Interviewer: The target is an OsmC family peroxiredoxin from Chloroflexota, possibly just one domain of it.

Target sequence: MTGTFGGALEARGIPAGDGYLFSESVGELEKDNGTLVIKRVNVKYTLNVSAELQAEKEAAIQRAFDLHPGSCPVYKTVQTSIDISKELEIVET

The starting design is an 86-residue minibinder: QVHIFRFRLSPEEGLRPEKVPPNATPEERRLARLIALLNALLADAFGVPRHTGIFKSEEYVVDVVTEKQPDGTYVILVAIRDKNNQ

Predicted structure:
């Protein structure tokens, strides 16, 4: 899948597998004429990265975060109806 | 007072329930499917092997975990808590 955050990080030499990149969502449900729907989702990433690698690749990390998921048809479609926001927390190890 | 659902998502079969609590209401069943599908699609779109979520309404708190399996399918666990029966 072109444009995934983890994939973009790995392509730039930044580990993003188990123990490195984590994600979680917080979503808000509302009733629309009696039917529960998802209205808003905030996606928070946490990236564990060495201080040395963060200093070297800070801009690349930010660019990968900003651009993902890019051309993902499912994401682009869902975003027309659900307010999806994202944020990144860097944890230096 | 927690209803726990398990789903699997595959390209061949789509989203399939594997375990459904016998006392879950129709609304809870619909909500579980909605959240399972969205959380799995987000995990896939974001390229993460494990994605968690918390979804809230006036009546429910829903926790979800999606995990990519070695065979490339996703397993999704959805736990629904009715705030009025907690």
């Amino acid at each position: 899948m072109t444009g995934t955050f983890g994939g973009a990080l790995e392509a730039r030499g930044i580990p993003a597998g188990d123990g490195y990149l984590f994600s979680e969502s917080v979503g808000e449900l509302e009733k629309d004429n009696g039917t529960l729907v998802i209205k808003r989702v905030n996606v928070k990433y946490t990236l564990n990265v060495s201080a040395e690698l963060q200093a070297e690749k800070e801009a690349a990390i930010q660019r990968a975060f900003d651009l993902h998921p890019g051309s993902c048809p499912v994401y682009k479609t869902v975003q027309t109806s659900i307010d999806i926001s994202k944020e990144l927390e860097i944890v230096e190890t | 007072q927690v209803h726990i659902f398990r789903f699997r998502l595959s390209p061949e079969e789509g989203l399939r329930p594997e375990k459904v609590p016998p006392n879950a209401t129709p609304e809870e069943r619909r909500l579980a499917r909605l959240i399972a599908l969205l959380n799995a699609l987000l995990a896939d779109a974001f390229g993460v092997p494990r994605h968690t979520g918390i979804f809230k309404s006036e009546e429910y708190v829903v926790d979800v975990v999606t995990e990519k399996q070695p065979d490339g399918t996703y397993v999704i666990l959805v736990a629904i808590r009715d705030k009025n029966n907690q």

How does it sit?

Designer: Its third strand pairs with the target strand running from S25 to L29. Its first helix lies across a hydrophobic surface that includes target L36, I38, V74 and Y75. Binder E27 and E59 both form salt bridges with target K31. All structures and outcomes here are computed, with each effect based on a model's assessment of the interface, so nothing is measured.

Interviewer: The first round is E27F/S57K. Besides its salt bridge, binder E27 touches target L36, while S57 meets target L29. What happens?

Designer: The variant ranks far worse, and the model cannot place it reliably. Removing an acid and adding a lysine near target K31 may be unfavorable, but there are no dependable contacts to check.

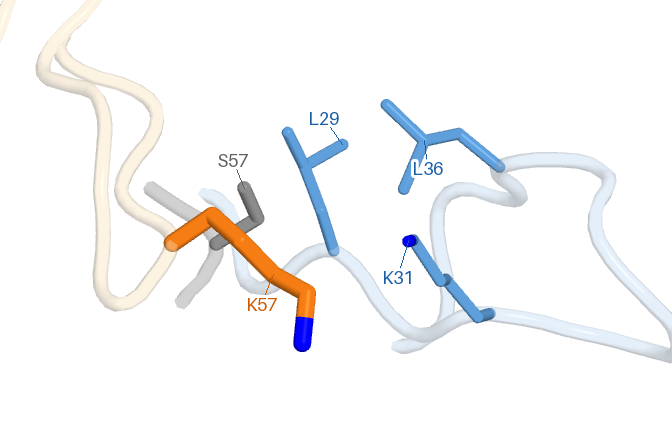
S57K is shown with target L29, K31 and L36, with the old side chain gray, the new one orange and target residues blue. Here and below, any dashes link polar atoms that lie close in one sampled model; the text counts only contacts that most of the models share.

Interviewer: What about L38Q/A45H? Binder L38 rests against target I38 and I82, and A45 only grazes the region around target P69.

Designer: It underperforms in silico. The histidine reaches target C72 and V74, but the glutamine loses target I82. A polar amide probably suits that greasy patch poorly.

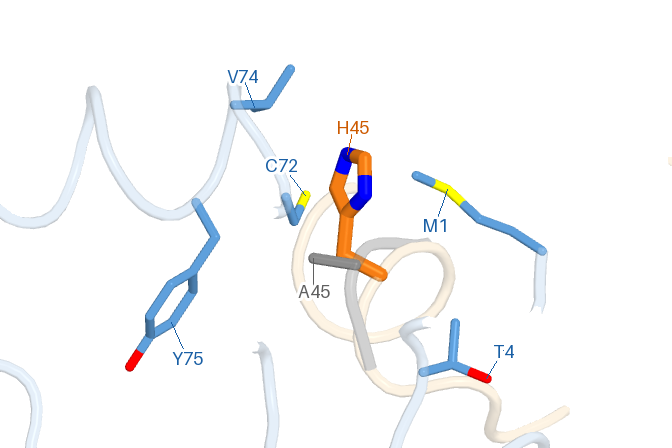
A45H is shown with target C72, V74 and Y75.

Interviewer: And G47A/K56R? Binder G47 brushes target T4, and K56 makes backbone hydrogen bonds with target G27 and L29.

Designer: This ranks worse. Those contacts persist, but binder L38 loses target I82, and F46 loses target H68 and Y75. Replacing a flexible glycine may disturb the neighboring helix end.

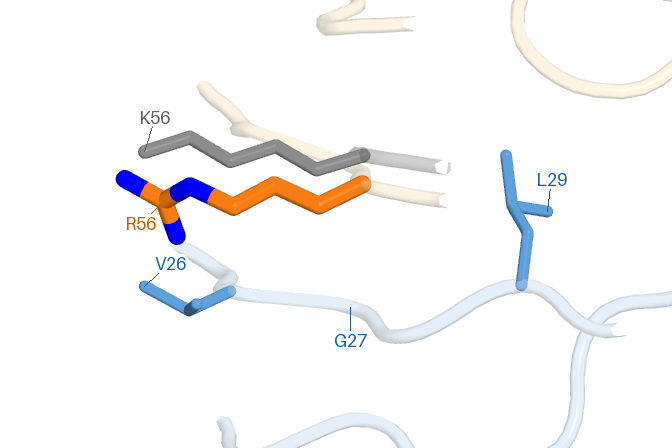
K56R is shown with target V26, G27 and L29.

Interviewer: Next is L42M/F55Y. Binder L42 lies loosely near target V41 and Y75, while F55 covers target G27, L29 and I38.

Designer: The pair is predicted to be damaging. Tyrosine keeps the ring's contacts and methionine stays loosely engaged, while binder L38 and F46 lose target I82 and H68 respectively. Neither mutation can be singled out.

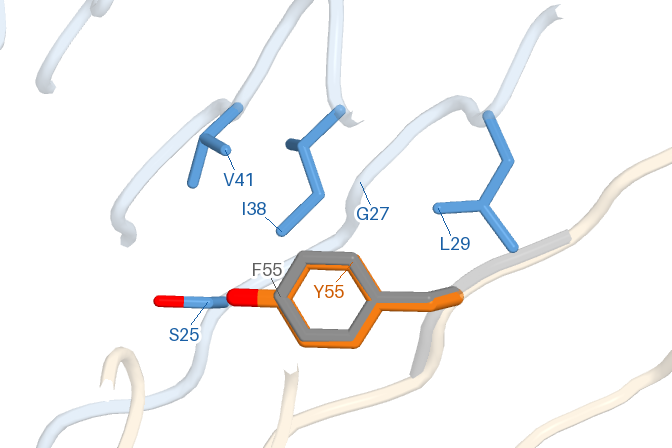
F55Y is shown with target S25, G27, L29, I38 and V41.

Interviewer: Then F55Y/K56E, changing that same ring and the lysine whose backbone pairs with target G27 and L29?

Designer: It ranks better and becomes the parent sequence, carrying both mutations forward. Both positions keep their contacts, and binder I35 now reaches target I38. The contacts explain little, and because F55Y has a different partner each time, the credit stays shared.

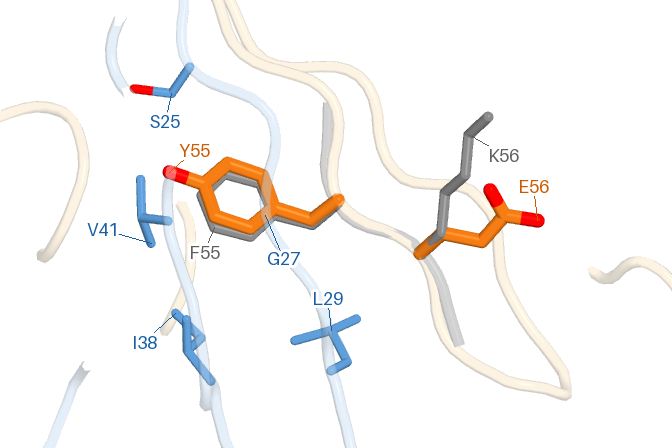
F55Y and K56E are shown with target S25, G27, L29 and I38.

Interviewer: What does L38F/T66I do? Binder L38 meets target I38 and I82, and T66 has no lasting contact.

Designer: It ranks far better, so both mutations join the parent sequence. F38 additionally reaches target V41 and I84, while I66 stays off the interface. Binder N39 gains a hydrogen bond to target S25, A45 meets target P69 and F46 meets target F5, though F46 loses target V43 and Y55 loses target I38. The larger ring plausibly fills the hydrophobic patch better, but its effect is not isolated.

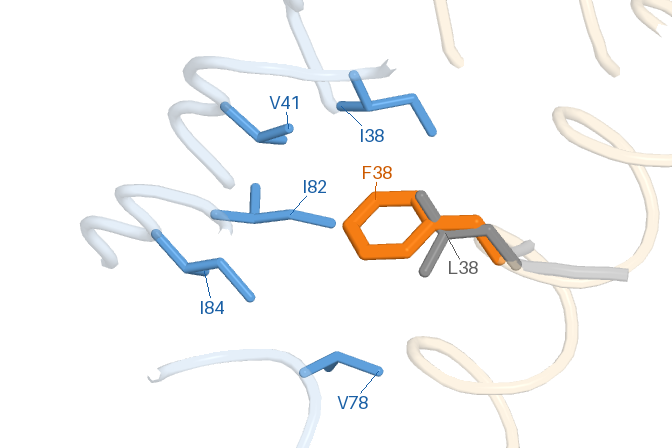
L38F is shown with target I38, V41, I82 and I84.

Interviewer: Now L34F/Y55F. Binder L34 touches target I38. In this parent, Y55 hydrogen-bonds to target S25 and lies against target G27, L29 and V41.

Designer: The result ranks far worse. The binder shifts, F55 cannot make the hydrogen bond, and binder E27, L31 and I35 lose contacts along the helix. The missing hydroxyl or the extra bulk at 34 could be responsible.

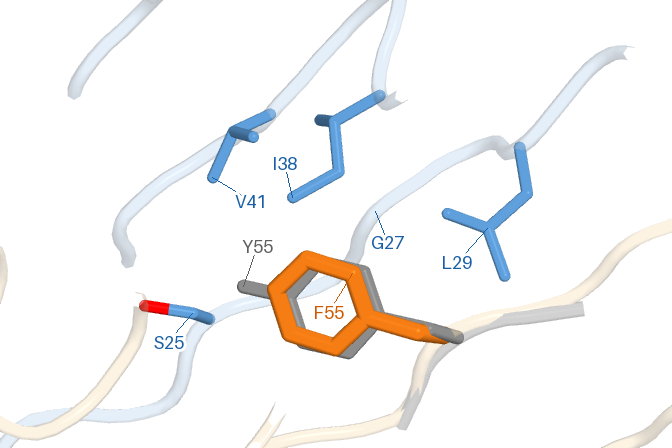
Y55F is shown with target S25, G27, L29, I38 and V41.

Interviewer: How about I35L/F46M? Binder I35 meets target I38, and F46 nestles among target F5, Y45, F65, H68, P69 and Y75.

Designer: That underperforms the parent in silico. L35 adds target L29. M46 keeps the backbone bonds to target F5 and G6 and touches target S23 and V43, but loses much of the aromatic cluster, which likely prefers a ring.

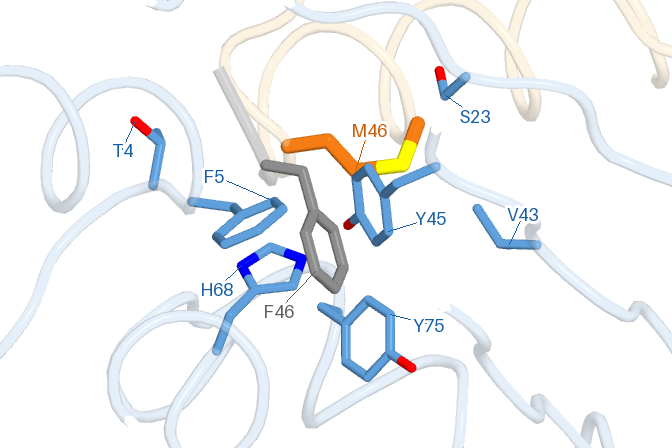
F46M is shown with target F5, Y45, H68 and Y75.

Interviewer: And Q1G/I54T? Binder Q1 makes no stable contact, while I54 pairs with target S25 and G27 and leans on target V26.

Designer: It ranks worse. Threonine preserves the pairing but loses target V26, and several helix contacts go too. A hydrophobic side chain seems useful at 54.

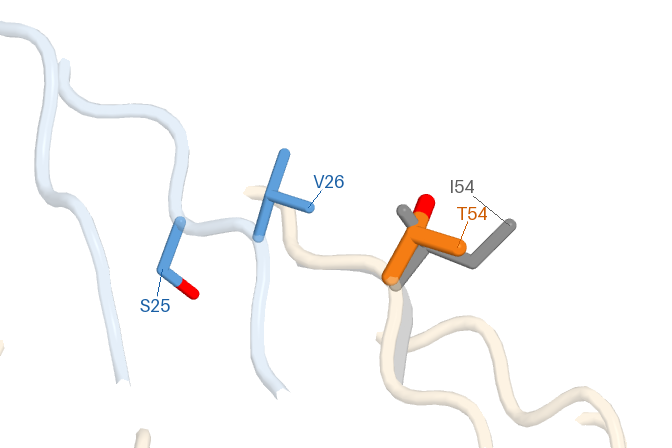
I54T is shown with target S25 and V26.

Interviewer: N39Q/I54H changes that isoleucine too, along with binder N39, which hydrogen-bonds to target S25.

Designer: This is predicted to be highly damaging. Q39 keeps the bond, but histidine, like threonine, misses target V26, and binder F38, L42 and A45 lose contacts. That again suggests isoleucine suits 54, though the longer glutamine may contribute.

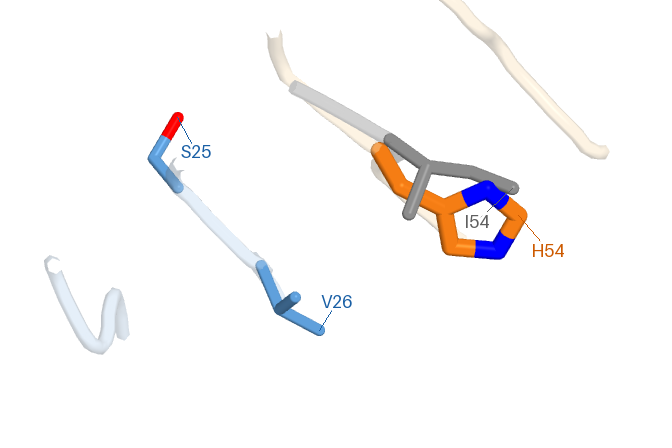
I54H is shown with target S25 and V26.

Interviewer: What of P49K/E56Y? Binder P49 touches target G17 and D18, and E56 pairs with target G27 and L29.

Designer: It is predicted to be tolerated, ranking about level, and the parent stays. K49 retains only target G17, while Y56 keeps the pairing. Position 56 apparently works mainly through its backbone and need not be acidic.

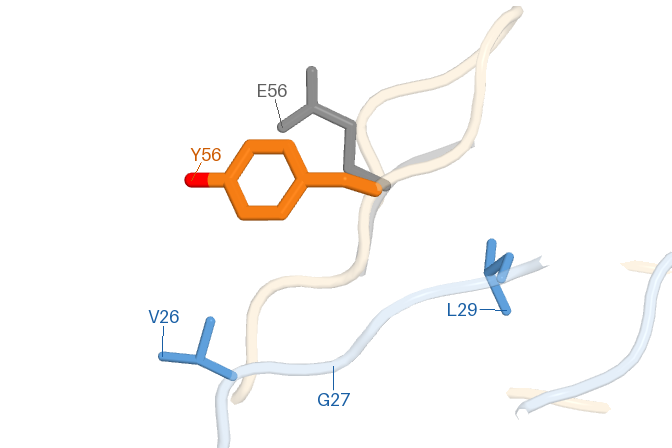
E56Y is shown with target V26, G27 and L29.

Interviewer: Then L34D/F38L? Both binder residues contact target I38, and F38 also reaches target V41, I82 and I84.

Designer: The ranking is essentially unchanged, and neither is kept. D34 hardly meets target I38, L38 gives up target V41 and I84, and binder E59 loses its salt bridge. Binder L42 and Y55 gain contacts that might compensate, but the result is largely unexplained. It cautions against crediting F38 alone for the earlier gain.

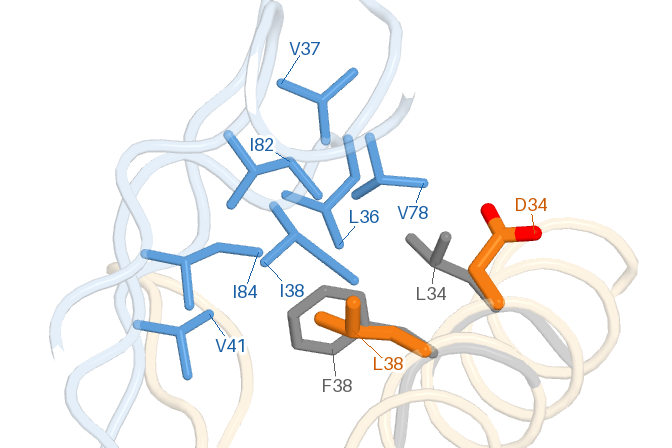
F38L and L34D are shown with target I38, V41, I82 and I84.

Interviewer: Next, E27K/F38K replaces the binder acid that pairs with target K31 and the ring in that hydrophobic patch.

Designer: It underperforms heavily in silico. K27 puts a positive charge beside target K31, and binder E59's salt bridge disappears too. K38 reaches only target I38 and I82. Charge repulsion and a charge among hydrophobic residues are both plausible causes.

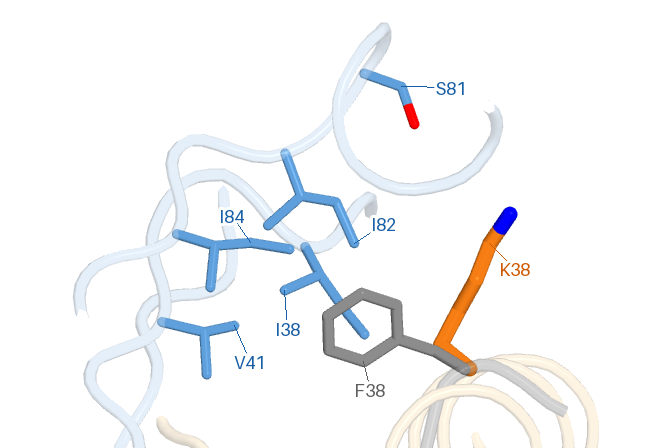
F38K is shown with target I38, V41, I82 and I84.

Interviewer: And E56D/E59V? Binder E56 supplies strand pairing, and E59 bridges to target K31.

Designer: That ranks far worse. D56 still pairs, but V59 has no lasting contact, and several helix contacts vanish. Losing the bridge may matter, although it also disappears harmlessly with L34D/F38L. Aspartate is also generally a poor strand former.

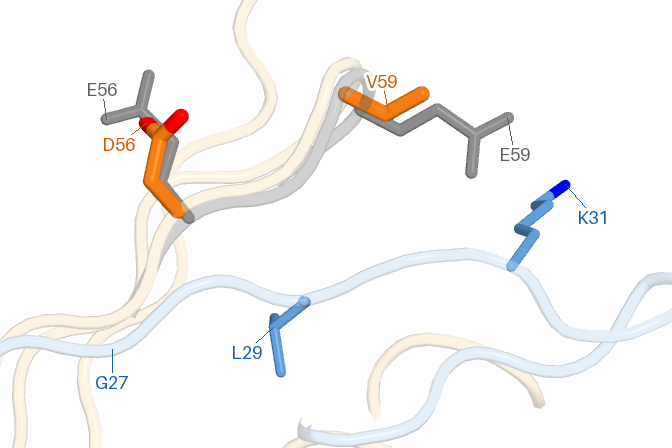
E56D and E59V are shown with target G27, L29 and K31.

Interviewer: What about H51T/Y55H? Binder H51 hydrogen-bonds to target S23 and S25, and Y55 bonds to target S25 while touching target V41.

Designer: The prediction is severe damage. T51 merely touches target S23, and H55 keeps only target G27 and L29. These shorter side chains lose the hydrogen bonds to the serines, a likely cause.

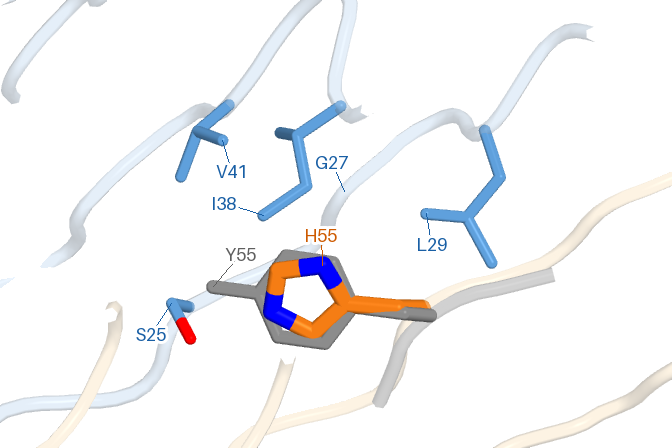
Y55H is shown with target S25, G27, L29 and V41.

Interviewer: Now R50N/E56D. Binder R50 pairs through its backbone with target S23, as E56 does with target G27 and L29.

Designer: It ranks worse. The pairing holds, and N50 adds a hydrogen bond to target D18 and contact with target F22. However, binder F38, A45 and F46 lose target I84, P69 and F5 respectively. Both replacements may favor a strand less than the originals.

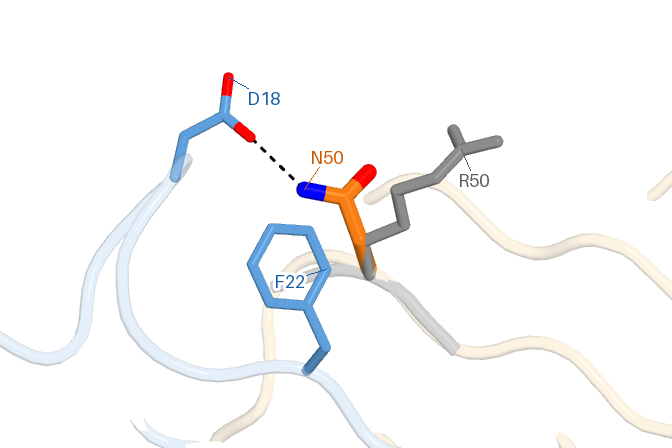
R50N is shown with target D18 and F22.

Interviewer: And V48W/E56T? Binder V48 sits against target L21, F22 and Y45, and E56 is that same strand-pairing residue.

Designer: This underperforms in silico. T56 keeps the pairing. W48 hydrogen-bonds to target Y45 but trades target L21 and F22 for S23 and V43, while binder F38, L42 and A45 lose contacts. Its bulk may nudge the helix away.

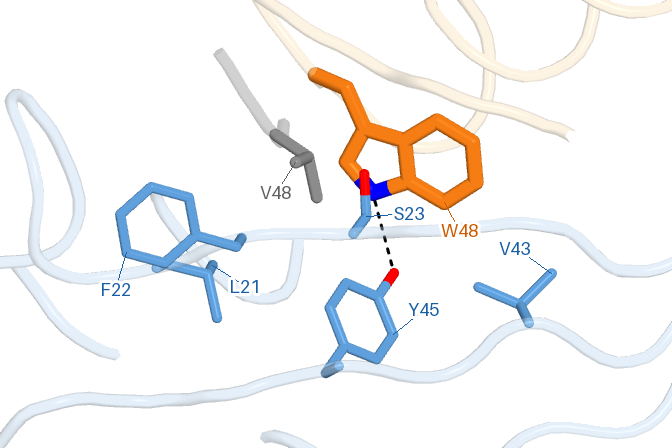
V48W is shown with target L21, F22, S23, V43 and Y45.

Interviewer: Which design is best overall?

Designer: The one carrying L38F/F55Y/K56E/T66I. It ranks far better than the start, with a confidently predicted interface.

Its sequence is: QVHIFRFRLSPEEGLRPEKVPPNATPEERRLARLIALFNALLADAFGVPRHTGIYESEEYVVDVVIEKQPDGTYVILVAIRDKNNQ

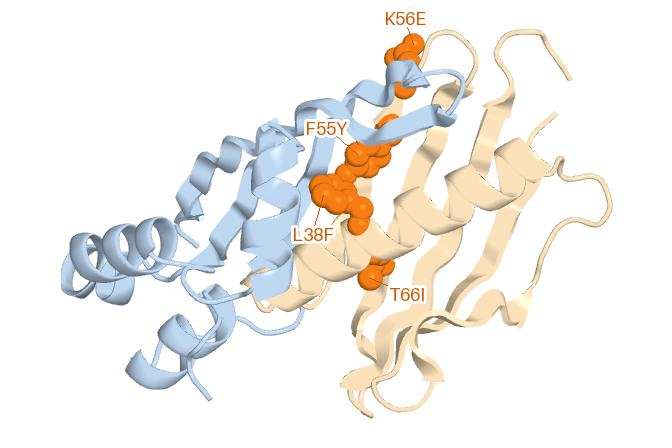
The final complex is shown with the target pale blue, the binder pale orange and the side chains changed from the start as orange spheres.

Interviewer: What does this target want from a binder?

Designer: The predictions favor a strand paired along target S23 to L29, beside a hydrophobic helix face. On the strand, they favor binder H51 and Y55 for hydrogen bonds to the target serines, and I54 against target V26. Position 56 mainly contributes backbone, accepting glutamate or tyrosine.

On the helix, they favor phenylalanine or leucine at 38, facing target I38 and I82, and an aromatic ring at 46 among target F5, H68 and Y75. A compact hydrophobic residue suits loop position 48, and acids at 27 and 59 complement target K31.

They disfavor positive charge near target K31, polar side chains at 38 or 54, aspartate at 56, and extra bulk at 34 or 48. Because the mutations come in pairs, each preference remains an inference about modelled binding.